# Reading an antibody interface on a Rieske domain-containing protein

Our target is a Rieske domain-containing protein from Bacillales, possibly one domain of it: MQEVVCQKDDLQPGEMMESTFGRHSIVVCRSSNGEYYAFMNRCIHQGAPLSKGKLCGAPEPTDNVGEYNFVKEGDILRCPWHGREFDITNKGCMLANEKLKLKDFKVMVEEDNVIVYK

Our starting antibody, heavy chain (H:) then light chain (L:), each numbered sequentially: VH: QVQLVQSGAEVKKPGASVKVSCKASGYTFTLLSIHWVRQAPGQRLEWMGWIDNLFGDTKYSQKFQGRVTITRDTSASTAYMELSSLRSEDTAVYYCAGIRLEDDEFLRAEYWGQGTLVTVSS VL: DIQMTQSPSTLSASVGDRVTITCRASQSIYSALAWYQQKPGKAPKLLIYDAIDLQSGVPSRFSGSGSGTEFTLTISSLQPDDFATYYCQQDGYTPWTFGQGTKVEIK

The predicted pose of the binder on its target:
């Protein structure tokens, strides 16, 4: 089972959009390096719609007091309800615990089509 | 095999509080989401709230906001639901329901406790 | 909140009958629908999840169909063990909401 869910140019790096795959609502994400990913549009924390969240970076401390760098900018999906964060480039694994992850789908780009597979 | 075992029936006066426990076994407790649902006699099931056992994050139904507190004790593999300011309308069977947070299955309320009857009468 | 409406409220049937119960959501819930069976004094038992998927250990005479706002539970050939109350539930949005139930009784 496969379905075209969007076109390449519908998303810029760091963007996401809601789409459908069969009977399911999905979120399609484009990472900072231009690769495409897709997940069920339901957070593991009570099914929050992930497309209403944000693609952001993960904070990490620097050598300077009170200063933080944000790494993986555009690669971290933040749930809109409790702010839990998932790495879209690592199968949707939660940053705080890799055993918790979003339901992901295989994604391929063929010509200008972004295609999701079951 | 995941099992959820709840504390026993309770009889309470109006204005009192009740705390129902839900002990989990057969699965990693922190990888369960625990939901609380009640059913008054002859009525439909009514969702009260849930807890993420790993972080202790909760969400409550607006109807019960301010009266319900859901907690857990990870060392005891046990979730708790406390309902305060009890009224006769709170007479119901209270259930805990467990969802396994697995990465390759759809989330579903697969496991249910046996239920705890709470009777509120003067 | 998403309202879940079941039809019928009560259904009289005989062993061997095909039973159909419908459930309507007040807005699209995509496929985020579950069906439960409940007998008096017992906890709900999950039958169907994600609208159409059969829970492990549930007999194949139970099936689910539908998406969006309209859903159906079918029992292809009613057995004595199937006389119970059935509930639909959406689990795609909080609060979870349940249908009012359908009691399946002996005709």

The structures and binding effects in this talk, plausible as they may be, are all computed; none has been measured.

## Step 1: H:Leu31 and L:Ile52

We begin with two changes: tyrosine in place of H:Leu31, and serine in place of L:Ile52. H:Leu31, in the first heavy-chain loop (CDR-H1), packs against the target's Lys99 and Leu100. L:Ile52, in CDR-L2, rests on the target's Arg23.

The pair is predicted to weaken binding by a large margin, so the starting design remains the baseline. The model cannot settle on how the altered antibody sits, which leaves no new contacts to read. Serine is smaller and more polar than isoleucine, so lost greasy surface may contribute, but the two changes can't be separated.

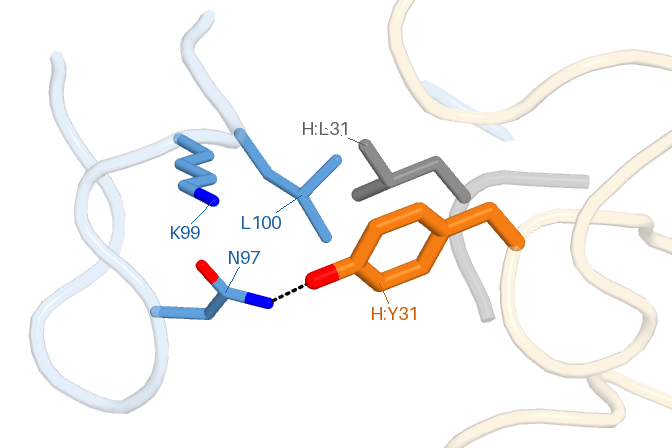
Tyrosine in place of H:Leu31 near the target's Asn97, Lys99 and Leu100, with the old side chain gray, the new one orange and target residues blue. Each close-up shows one of several predicted models, with close polar atoms joined by dashes; the text counts only contacts that most of the models share.

## Step 2: H:Thr58, L:Tyr30 and L:Thr94

Three changes now: valine in place of H:Thr58, phenylalanine in place of L:Tyr30, and asparagine in place of L:Thr94. H:Thr58, in CDR-H2, hydrogen-bonds through its backbone to the target's His82. L:Tyr30, in CDR-L1, packs on Ser25, and L:Thr94, in CDR-L3, packs on Gln46 and Trp81.

Predicted binding is about the same, and the baseline stays put. Valine keeps only a slight touch on His82, asparagine keeps Trp81 but not Gln46, and H:His35 drops its hydrogen bond to Gln46. Phenylalanine still packs on Ser25, probably because it keeps the aromatic ring. Small effects could be cancelling here.

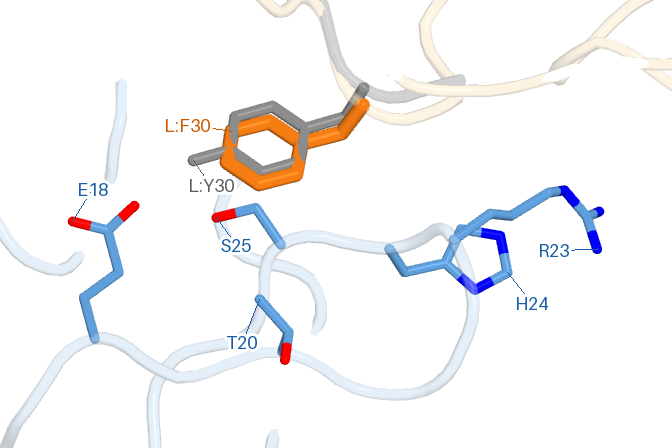
Phenylalanine in place of L:Tyr30, drawn with the target's Glu18, Thr20, Arg23, His24 and Ser25.

## Step 3: H:Trp50, H:Asp52 and L:Ser31

Next come leucine in place of H:Trp50, threonine in place of H:Asp52, and glycine in place of L:Ser31. In CDR-H2, H:Trp50 packs on the target's His45 and Gln46 and hydrogen-bonds to Gln46, while H:Asp52 packs on and hydrogen-bonds to His45. In CDR-L1, L:Ser31 packs on Arg23 and hydrogen-bonds to His24.

This combination is a far poorer predicted binder, and the baseline is unchanged. Again the model gives no dependable placement. With no contacts to compare, we can't say which change is responsible, or whether the trouble lies in the combination.

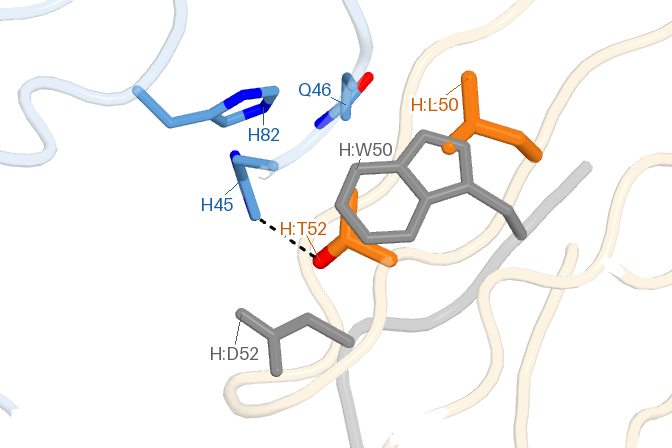
Leucine in place of H:Trp50 and threonine in place of H:Asp52, beside the target's His45, Gln46 and His82.

## Step 4: H:Asp103 and L:Tyr30

Here we have glutamate in place of H:Asp103 and arginine in place of L:Tyr30. H:Asp103, in CDR-H3, packs on the target's Lys101. L:Tyr30 is the residue we met on Ser25.

The modelled interaction gets much weaker, and the baseline holds. No trustworthy arrangement emerges, so the new contacts are unknown. Glutamate at least keeps the negative charge. Arginine is the bigger departure, swapping an aromatic ring for a flexible charged chain, and that may be part of the loss.

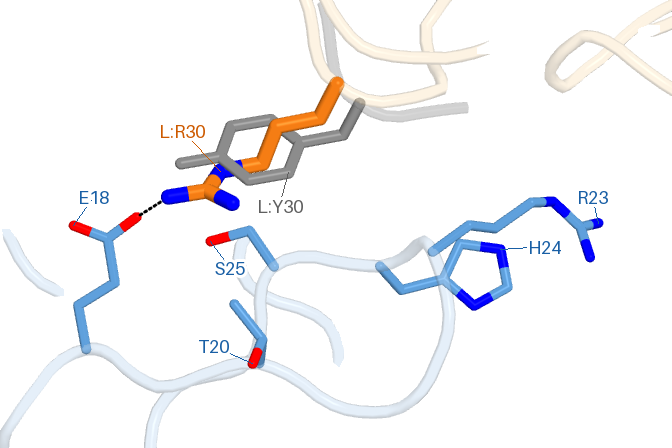
Arginine in place of L:Tyr30, with the target's Glu18, Thr20, Arg23, His24 and Ser25.

## Step 5: H:Trp50, H:Asp52 and H:Lys59

Two changes from step 3 return, leucine in place of H:Trp50 and threonine in place of H:Asp52, now joined by asparagine in place of H:Lys59. The old tryptophan and aspartate work on His45 and Gln46, as before. H:Lys59, also in CDR-H2, only grazes the target's Trp81.

This time the set is predicted to strengthen binding, and all three changes enter the new baseline. Leucine packs on Gln46; threonine packs on His45 and hydrogen-bonds to both His45 and Gln46; asparagine makes slight contact with Gln46 and Trp81. H:Phe55 and H:Asp57 now pack on His45, and H:Asp57 also hydrogen-bonds to it. The hydrogen bonds from H:His35 to Gln46 and from H:Thr58 to His82 are lost. Leucine's smaller size may leave room for this rearrangement, but no single change can claim the gain.

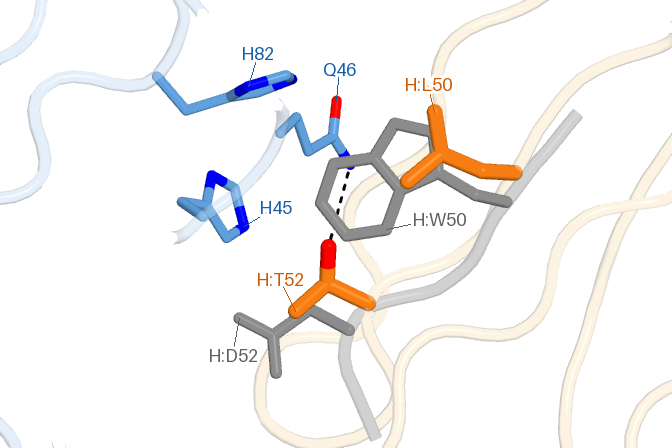
Threonine in place of H:Asp52 and leucine in place of H:Trp50, near the target's His45, Gln46 and His82.

## Step 6: H:Asp103, L:Ser31 and L:Gly92

Now glutamine replaces H:Asp103, glycine replaces L:Ser31, and glutamine replaces L:Gly92. In the current baseline H:Asp103 has no steady contact. L:Ser31 packs on Arg23, hydrogen-bonds to His24, and shares a backbone-to-backbone hydrogen bond with Arg23. L:Gly92, in CDR-L3, lightly touches Arg42 and Gly47.

The result is a better predicted binder, and we carry all three changes forward. Yet the contacts don't explain why. Glycine keeps the backbone link to Arg23 but loses the serine side chain's contacts. The new glutamines touch only lightly, H:Gln103 on Lys101 and L:Gln92 on Arg42, and H:Phe55 no longer packs on Ala96.

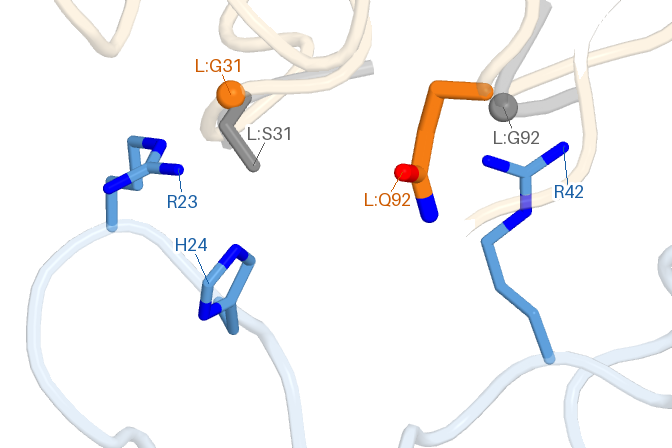
Glycine in place of L:Ser31 and glutamine in place of L:Gly92, with the target's Arg23, His24 and Arg42.

## Step 7: H:Leu31, H:Phe55 and L:Gln92

The changes are valine in place of H:Leu31, tyrosine in place of H:Phe55, and threonine in place of L:Gln92. H:Leu31 packs on the target's Leu100. H:Phe55, in CDR-H2, lies against His45, Arg84 and Met94, while L:Gln92 barely reaches Arg42.

A large predicted loss follows, and the baseline stands. The model finds no reliable pose for this version. Tyrosine is close to phenylalanine in shape but adds a polar hydroxyl, which may suit the surroundings of Met94 poorly. That remains a guess, with two other changes alongside.

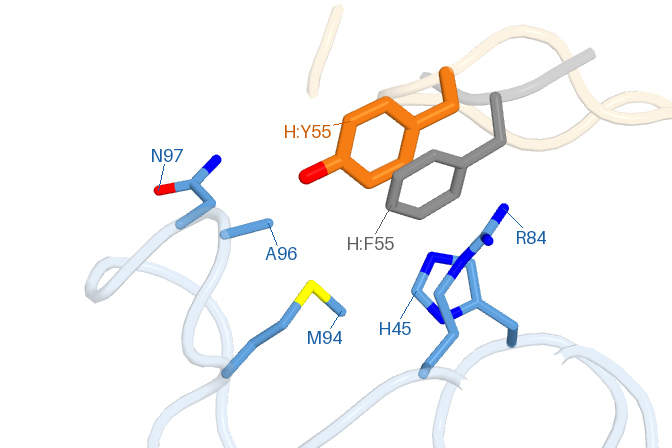
Tyrosine in place of H:Phe55, drawn with the target's His45, Arg84, Met94, Ala96 and Asn97.

## Step 8: H:Thr52 and H:Phe106

Aspartate returns in place of H:Thr52, and a second aspartate goes in place of H:Phe106. The threonine packs on His45 and hydrogen-bonds to His45 and Gln46. H:Phe106, in CDR-H3, packs on the target's His24 and Met40.

Together they are predicted to weaken binding, plainly though not drastically, so the baseline is kept. H:Asp52 retains His45 but loses Gln46. H:Asp106 gains a salt bridge with Lys103 while giving up His24 and Met40. Elsewhere, H:Phe55 leaves His45 and L:Asp50 loses its hydrogen bond to His24. One new charge pair probably doesn't repay the lost aromatic packing.

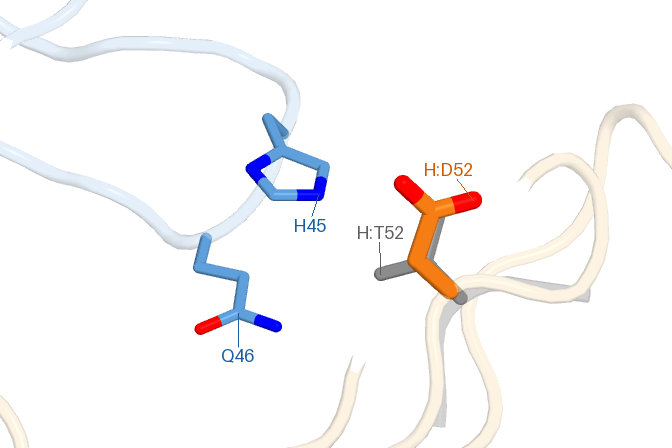
Aspartate in place of H:Thr52, beside the target's His45 and Gln46.

## Step 9: H:Leu50, H:Thr58 and L:Asp50

We try arginine in place of H:Leu50, histidine in place of H:Thr58, and leucine in place of L:Asp50. H:Leu50 packs on Gln46, and H:Thr58 lightly touches Gln46 and His82. L:Asp50, in CDR-L2, forms a salt bridge with the target's Arg23, bonds to it through its backbone as well, and hydrogen-bonds to His24.

Predicted binding falls a long way, and the baseline survives. That happens even though H:Arg50 packs on Gln46 and hydrogen-bonds to both its side chain and backbone, and H:Leu31 gains packing on Lys99. H:His58 only brushes Gln46, and H:Thr52 loses its hydrogen bond to His45. L:Leu50 packs on His24 and keeps the backbone bond to Arg23, but it has no charge to offer that arginine, a likely part of the cost.

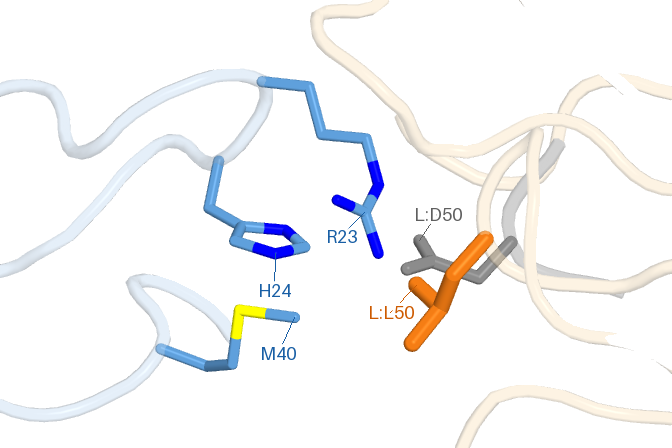
Leucine in place of L:Asp50, with the target's Arg23, His24 and Met40.

## Step 10: H:Leu107 and L:Asp91

Two changes: phenylalanine in place of H:Leu107 and asparagine in place of L:Asp91. H:Leu107, in CDR-H3, packs on the target's Ile44. L:Asp91, in CDR-L3, pairs with Arg42 through a salt bridge and a backbone hydrogen bond.

The modelled interaction gets stronger, and both changes join the baseline. H:Phe107 now packs on Arg42, Ile44, Gln46 and Gly47, plausibly because the larger aromatic side chain covers more surface. L:Asn91 keeps the backbone bond and exchanges the salt bridge for a side-chain hydrogen bond to Arg42. H:Glu105 gains packing on Lys103 and L:Asp50 on His24, while H:Phe106 leaves His24. The two changes' shares of the gain remain unknown.

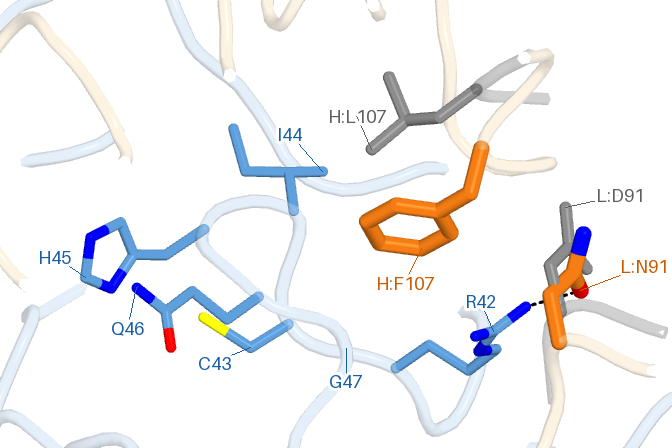
Phenylalanine in place of H:Leu107 and asparagine in place of L:Asp91, around the target's Arg42, Cys43, Ile44, His45, Gln46 and Gly47.

## Step 11: H:Asp57, H:Leu101 and L:Asp50

Valine goes in place of H:Asp57, isoleucine in place of H:Leu101, and serine in place of L:Asp50. H:Asp57, in CDR-H2, makes a salt bridge with Arg84, a hydrogen bond to His45 and a backbone bond to Gln46, and packs on His45 and His82. H:Leu101, in CDR-H3, packs on Leu100. L:Asp50 serves Arg23 and His24.

This is a much poorer predicted binder, so the baseline doesn't move. H:Val57 keeps its packing and backbone bond but loses the salt bridge and the bond to His45. H:Ile101 still packs on Leu100. L:Ser50 hydrogen-bonds to Arg23 through side chain and backbone, but loses the salt bridge and His24. Removing two negative charges that face arginines is the likeliest reason.

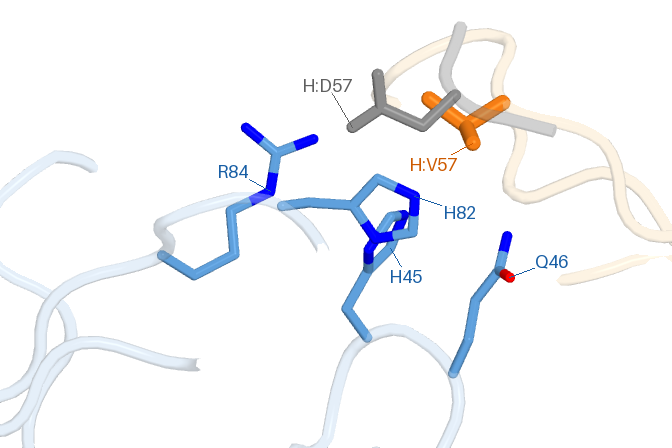
Valine in place of H:Asp57, near the target's His45, Gln46, His82 and Arg84.

## Step 12: H:Thr52, H:Phe55 and H:Asn59

All three changes fall in CDR-H2: glutamine in place of H:Thr52, glutamine in place of H:Phe55, and proline in place of H:Asn59. The threonine holds His45 and Gln46, the phenylalanine packs on His45, Arg84 and Met94, and the asparagine slightly touches Gln46 and Trp81.

Binding is predicted to weaken greatly; the baseline remains. H:Gln52 packs on His45 without either hydrogen bond. H:Gln55 packs on and hydrogen-bonds to Arg84, but leaves His45 and Met94, perhaps because a polar chain is a weak substitute for an aromatic ring there. H:Pro59 packs on Gln46 and L:Ser67 on Arg23, while H:Leu50 loses Gln46 and H:Asp57 loses its backbone bond to Gln46 and its packing on His82.

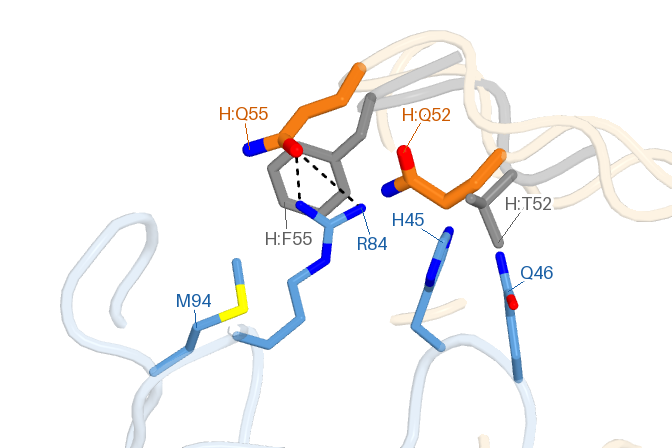
Glutamine in place of both H:Phe55 and H:Thr52, with the target's His45, Gln46, Arg84 and Met94.

## Step 13: H:Leu54, H:Asn59 and L:Gln92

This step puts isoleucine in place of H:Leu54, leucine in place of H:Asn59, and arginine in place of L:Gln92. All three old residues touch lightly: H:Leu54, in CDR-H2, on Asn97 and Leu100; H:Asn59 on Gln46 and Trp81; L:Gln92 on Arg42.

The predicted loss is large, and the baseline is retained. There are new contacts: H:Ile54 and H:Phe55 pack on Leu100, H:Leu59 packs on Gln46, H:Thr58 bonds to Gln46 through its backbone, and L:Arg92 hydrogen-bonds to the backbone of Asn41. Against that, H:Leu50 loses Gln46 and H:Thr52 loses both hydrogen bonds. L:Arg92 also brings positive charge towards Arg42, which may hurt.

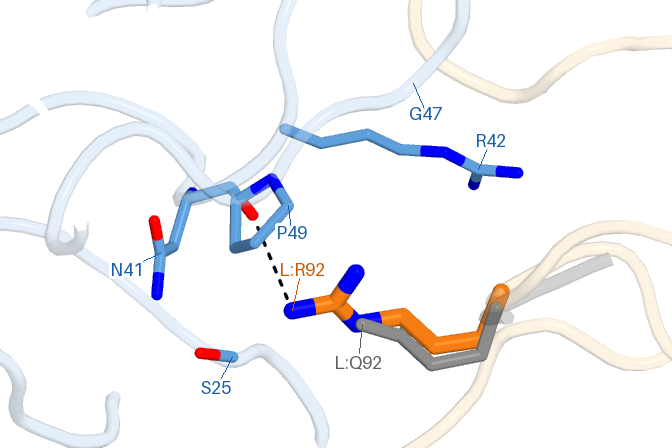
Arginine in place of L:Gln92, drawn with the target's Ser25, Asn41, Arg42, Gly47 and Pro49.

## Step 14: H:Leu31, H:Thr58 and L:Gly31

Consider isoleucine in place of H:Leu31, aspartate in place of H:Thr58, and valine in place of L:Gly31. H:Leu31 now only grazes Asn97 and Leu100, and H:Thr58 grazes Gln46 and His82. L:Gly31 holds its backbone-to-backbone hydrogen bond with Arg23.

The model predicts far weaker binding, and the baseline carries on. H:Ile31 has no steady contact, and H:Asp58 bonds to His82 through its backbone. H:Asn59 gains a hydrogen bond to Gln46 and L:Thr94 packs on Trp81, but H:Glu105 leaves Lys103. L:Val31 packs on Arg23 without the backbone bond, and L:Asp50 loses both its salt bridge and its backbone bond to that arginine. Valine's extra bulk may disturb this corner.

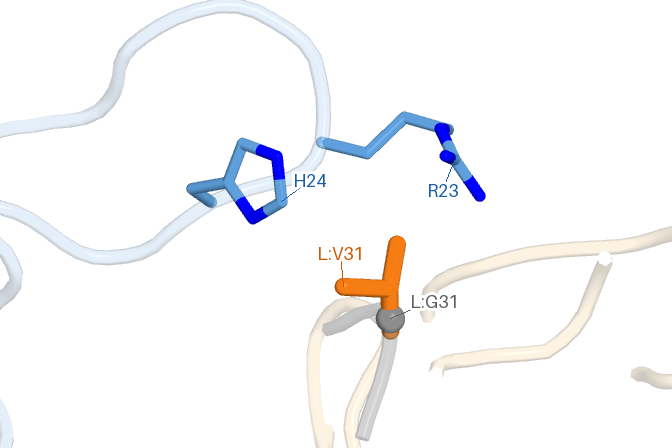
Valine in place of L:Gly31, beside the target's Arg23 and His24.

## Step 15: H:Leu50, H:Phe107 and L:Gly31

Phenylalanine goes in place of H:Leu50, arginine in place of H:Phe107, and serine returns in place of L:Gly31. H:Leu50 packs on Gln46, H:Phe107 spans Arg42, Ile44, Gln46 and Gly47, and L:Gly31 bonds to Arg23 through its backbone.

Another far poorer predicted binder, and the baseline is untouched. H:Phe50 still packs on Gln46, and L:Ser31 packs on Arg23 and hydrogen-bonds to His24. But H:Thr52 loses both hydrogen bonds and H:Asp57 its backbone bond to Gln46. H:Arg107 sits close to Arg42, and repulsion between like charges probably contributes.

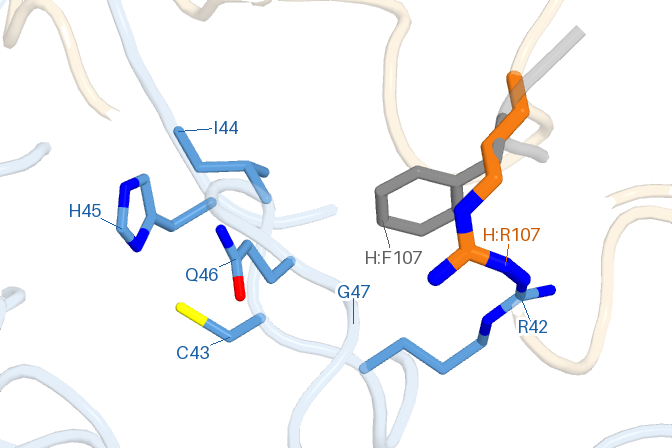
Arginine in place of H:Phe107, with the target's Arg42, Cys43, Ile44, His45, Gln46 and Gly47.

## Step 16: H:Thr52 and L:Tyr30

The two changes are serine in place of H:Thr52 and histidine in place of L:Tyr30. H:Thr52 packs on His45 and hydrogen-bonds to His45 and Gln46. L:Tyr30 packs on Ser25 and, in this baseline, hydrogen-bonds to Glu18.

Binding is predicted to weaken, a plain loss rather than a large one, and the baseline stays. H:Ser52 keeps only the hydrogen bond to His45; being smaller than threonine, it has less to pack with. L:His30 keeps Ser25 but loses Glu18. H:Glu105 gains packing on Met40. Either change, or both, could be behind the loss.

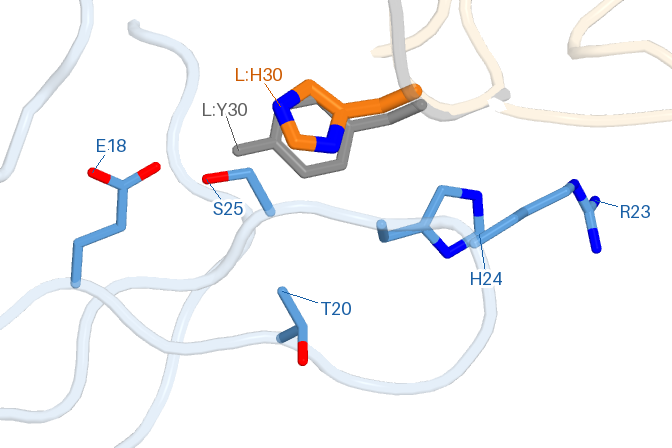
Histidine in place of L:Tyr30, near the target's Glu18, Thr20, Arg23, His24 and Ser25.

## Step 17: H:Phe107 and L:Gln92

Isoleucine goes in place of H:Phe107, and glycine returns in place of L:Gln92. The phenylalanine has its broad contact with Arg42, Ile44, Gln46 and Gly47; the glutamine just touches Arg42.

The modelled interaction becomes much weaker, and the baseline is kept. H:Ile107 barely touches Gly47, while L:Gly92 touches Arg42 as lightly as glutamine did. H:Phe106 regains His24, but L:Asp50 stops packing on it. Isoleucine lacks the aromatic ring, which probably accounts for much of the lost contact.

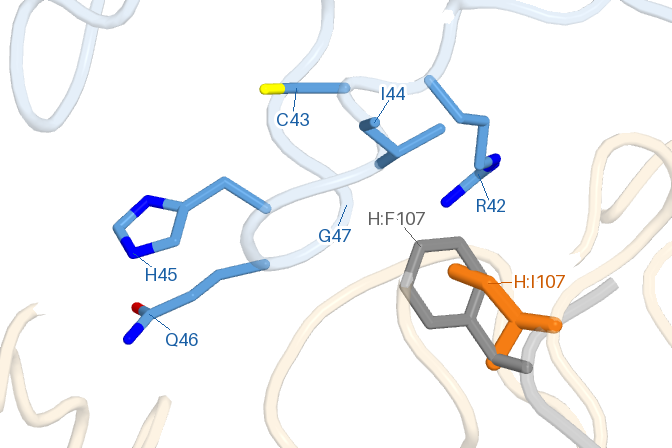
Isoleucine in place of H:Phe107, with the target's Arg42, Cys43, Ile44, His45, Gln46 and Gly47.

## The best predicted design

The strongest predicted binder is the baseline set in step 10, computed to bind far better than the starting antibody. It carries H:Leu50, H:Thr52, H:Asn59, H:Gln103, H:Phe107, L:Gly31, L:Asn91 and L:Gln92.

Best design, heavy chain then light chain: VH: QVQLVQSGAEVKKPGASVKVSCKASGYTFTLLSIHWVRQAPGQRLEWMGLITNLFGDTNYSQKFQGRVTITRDTSASTAYMELSSLRSEDTAVYYCAGIRLEQDEFFRAEYWGQGTLVTVSS VL: DIQMTQSPSTLSASVGDRVTITCRASQSIYGALAWYQQKPGKAPKLLIYDAIDLQSGVPSRFSGSGSGTEFTLTISSLQPDDFATYYCQQNQYTPWTFGQGTKVEIK

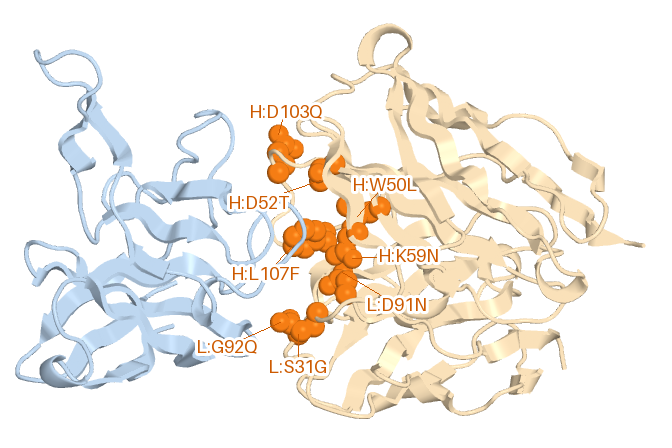
The whole final complex, with the target pale blue, the binder pale orange, and side chains that differ from the start shown as orange spheres.

## What this target wants from a binder

The predictions favor a large aromatic at H:107, over the target's Arg42, Ile44, Gln46 and Gly47. Arginine and isoleucine there both came with large losses. Phenylalanine also looks best at H:55, against His45, Arg84 and Met94, where tyrosine and glutamine fared badly in mixed sets.

Facing the target's arginines, they favor acids: H:Asp57 for Arg84, and L:Asp50 for Arg23. Both replacements of L:Asp50 came with large losses, though never alone. The need isn't universal, since L:Asn91 is tolerated opposite Arg42. Avoid adding positive charge near Arg42.

Around His45 and Gln46, a compact threonine at H:52 that bonds to both looks best; aspartate, glutamine and serine each kept less contact. Leucine at H:50 fits beside it, although the same pair failed in step 3, so context matters. At L:30, keep an aromatic ring: phenylalanine matched tyrosine in the starting design, while histidine and arginine came with losses. At L:31, glycine keeps its backbone bond to Arg23, and valine is best avoided.

Finally, new contacts alone are a poor guide. Several sets gained hydrogen bonds or packing and were still predicted to bind far more weakly. Because most changes came in groups, testing them singly is the natural way to firm up these lessons.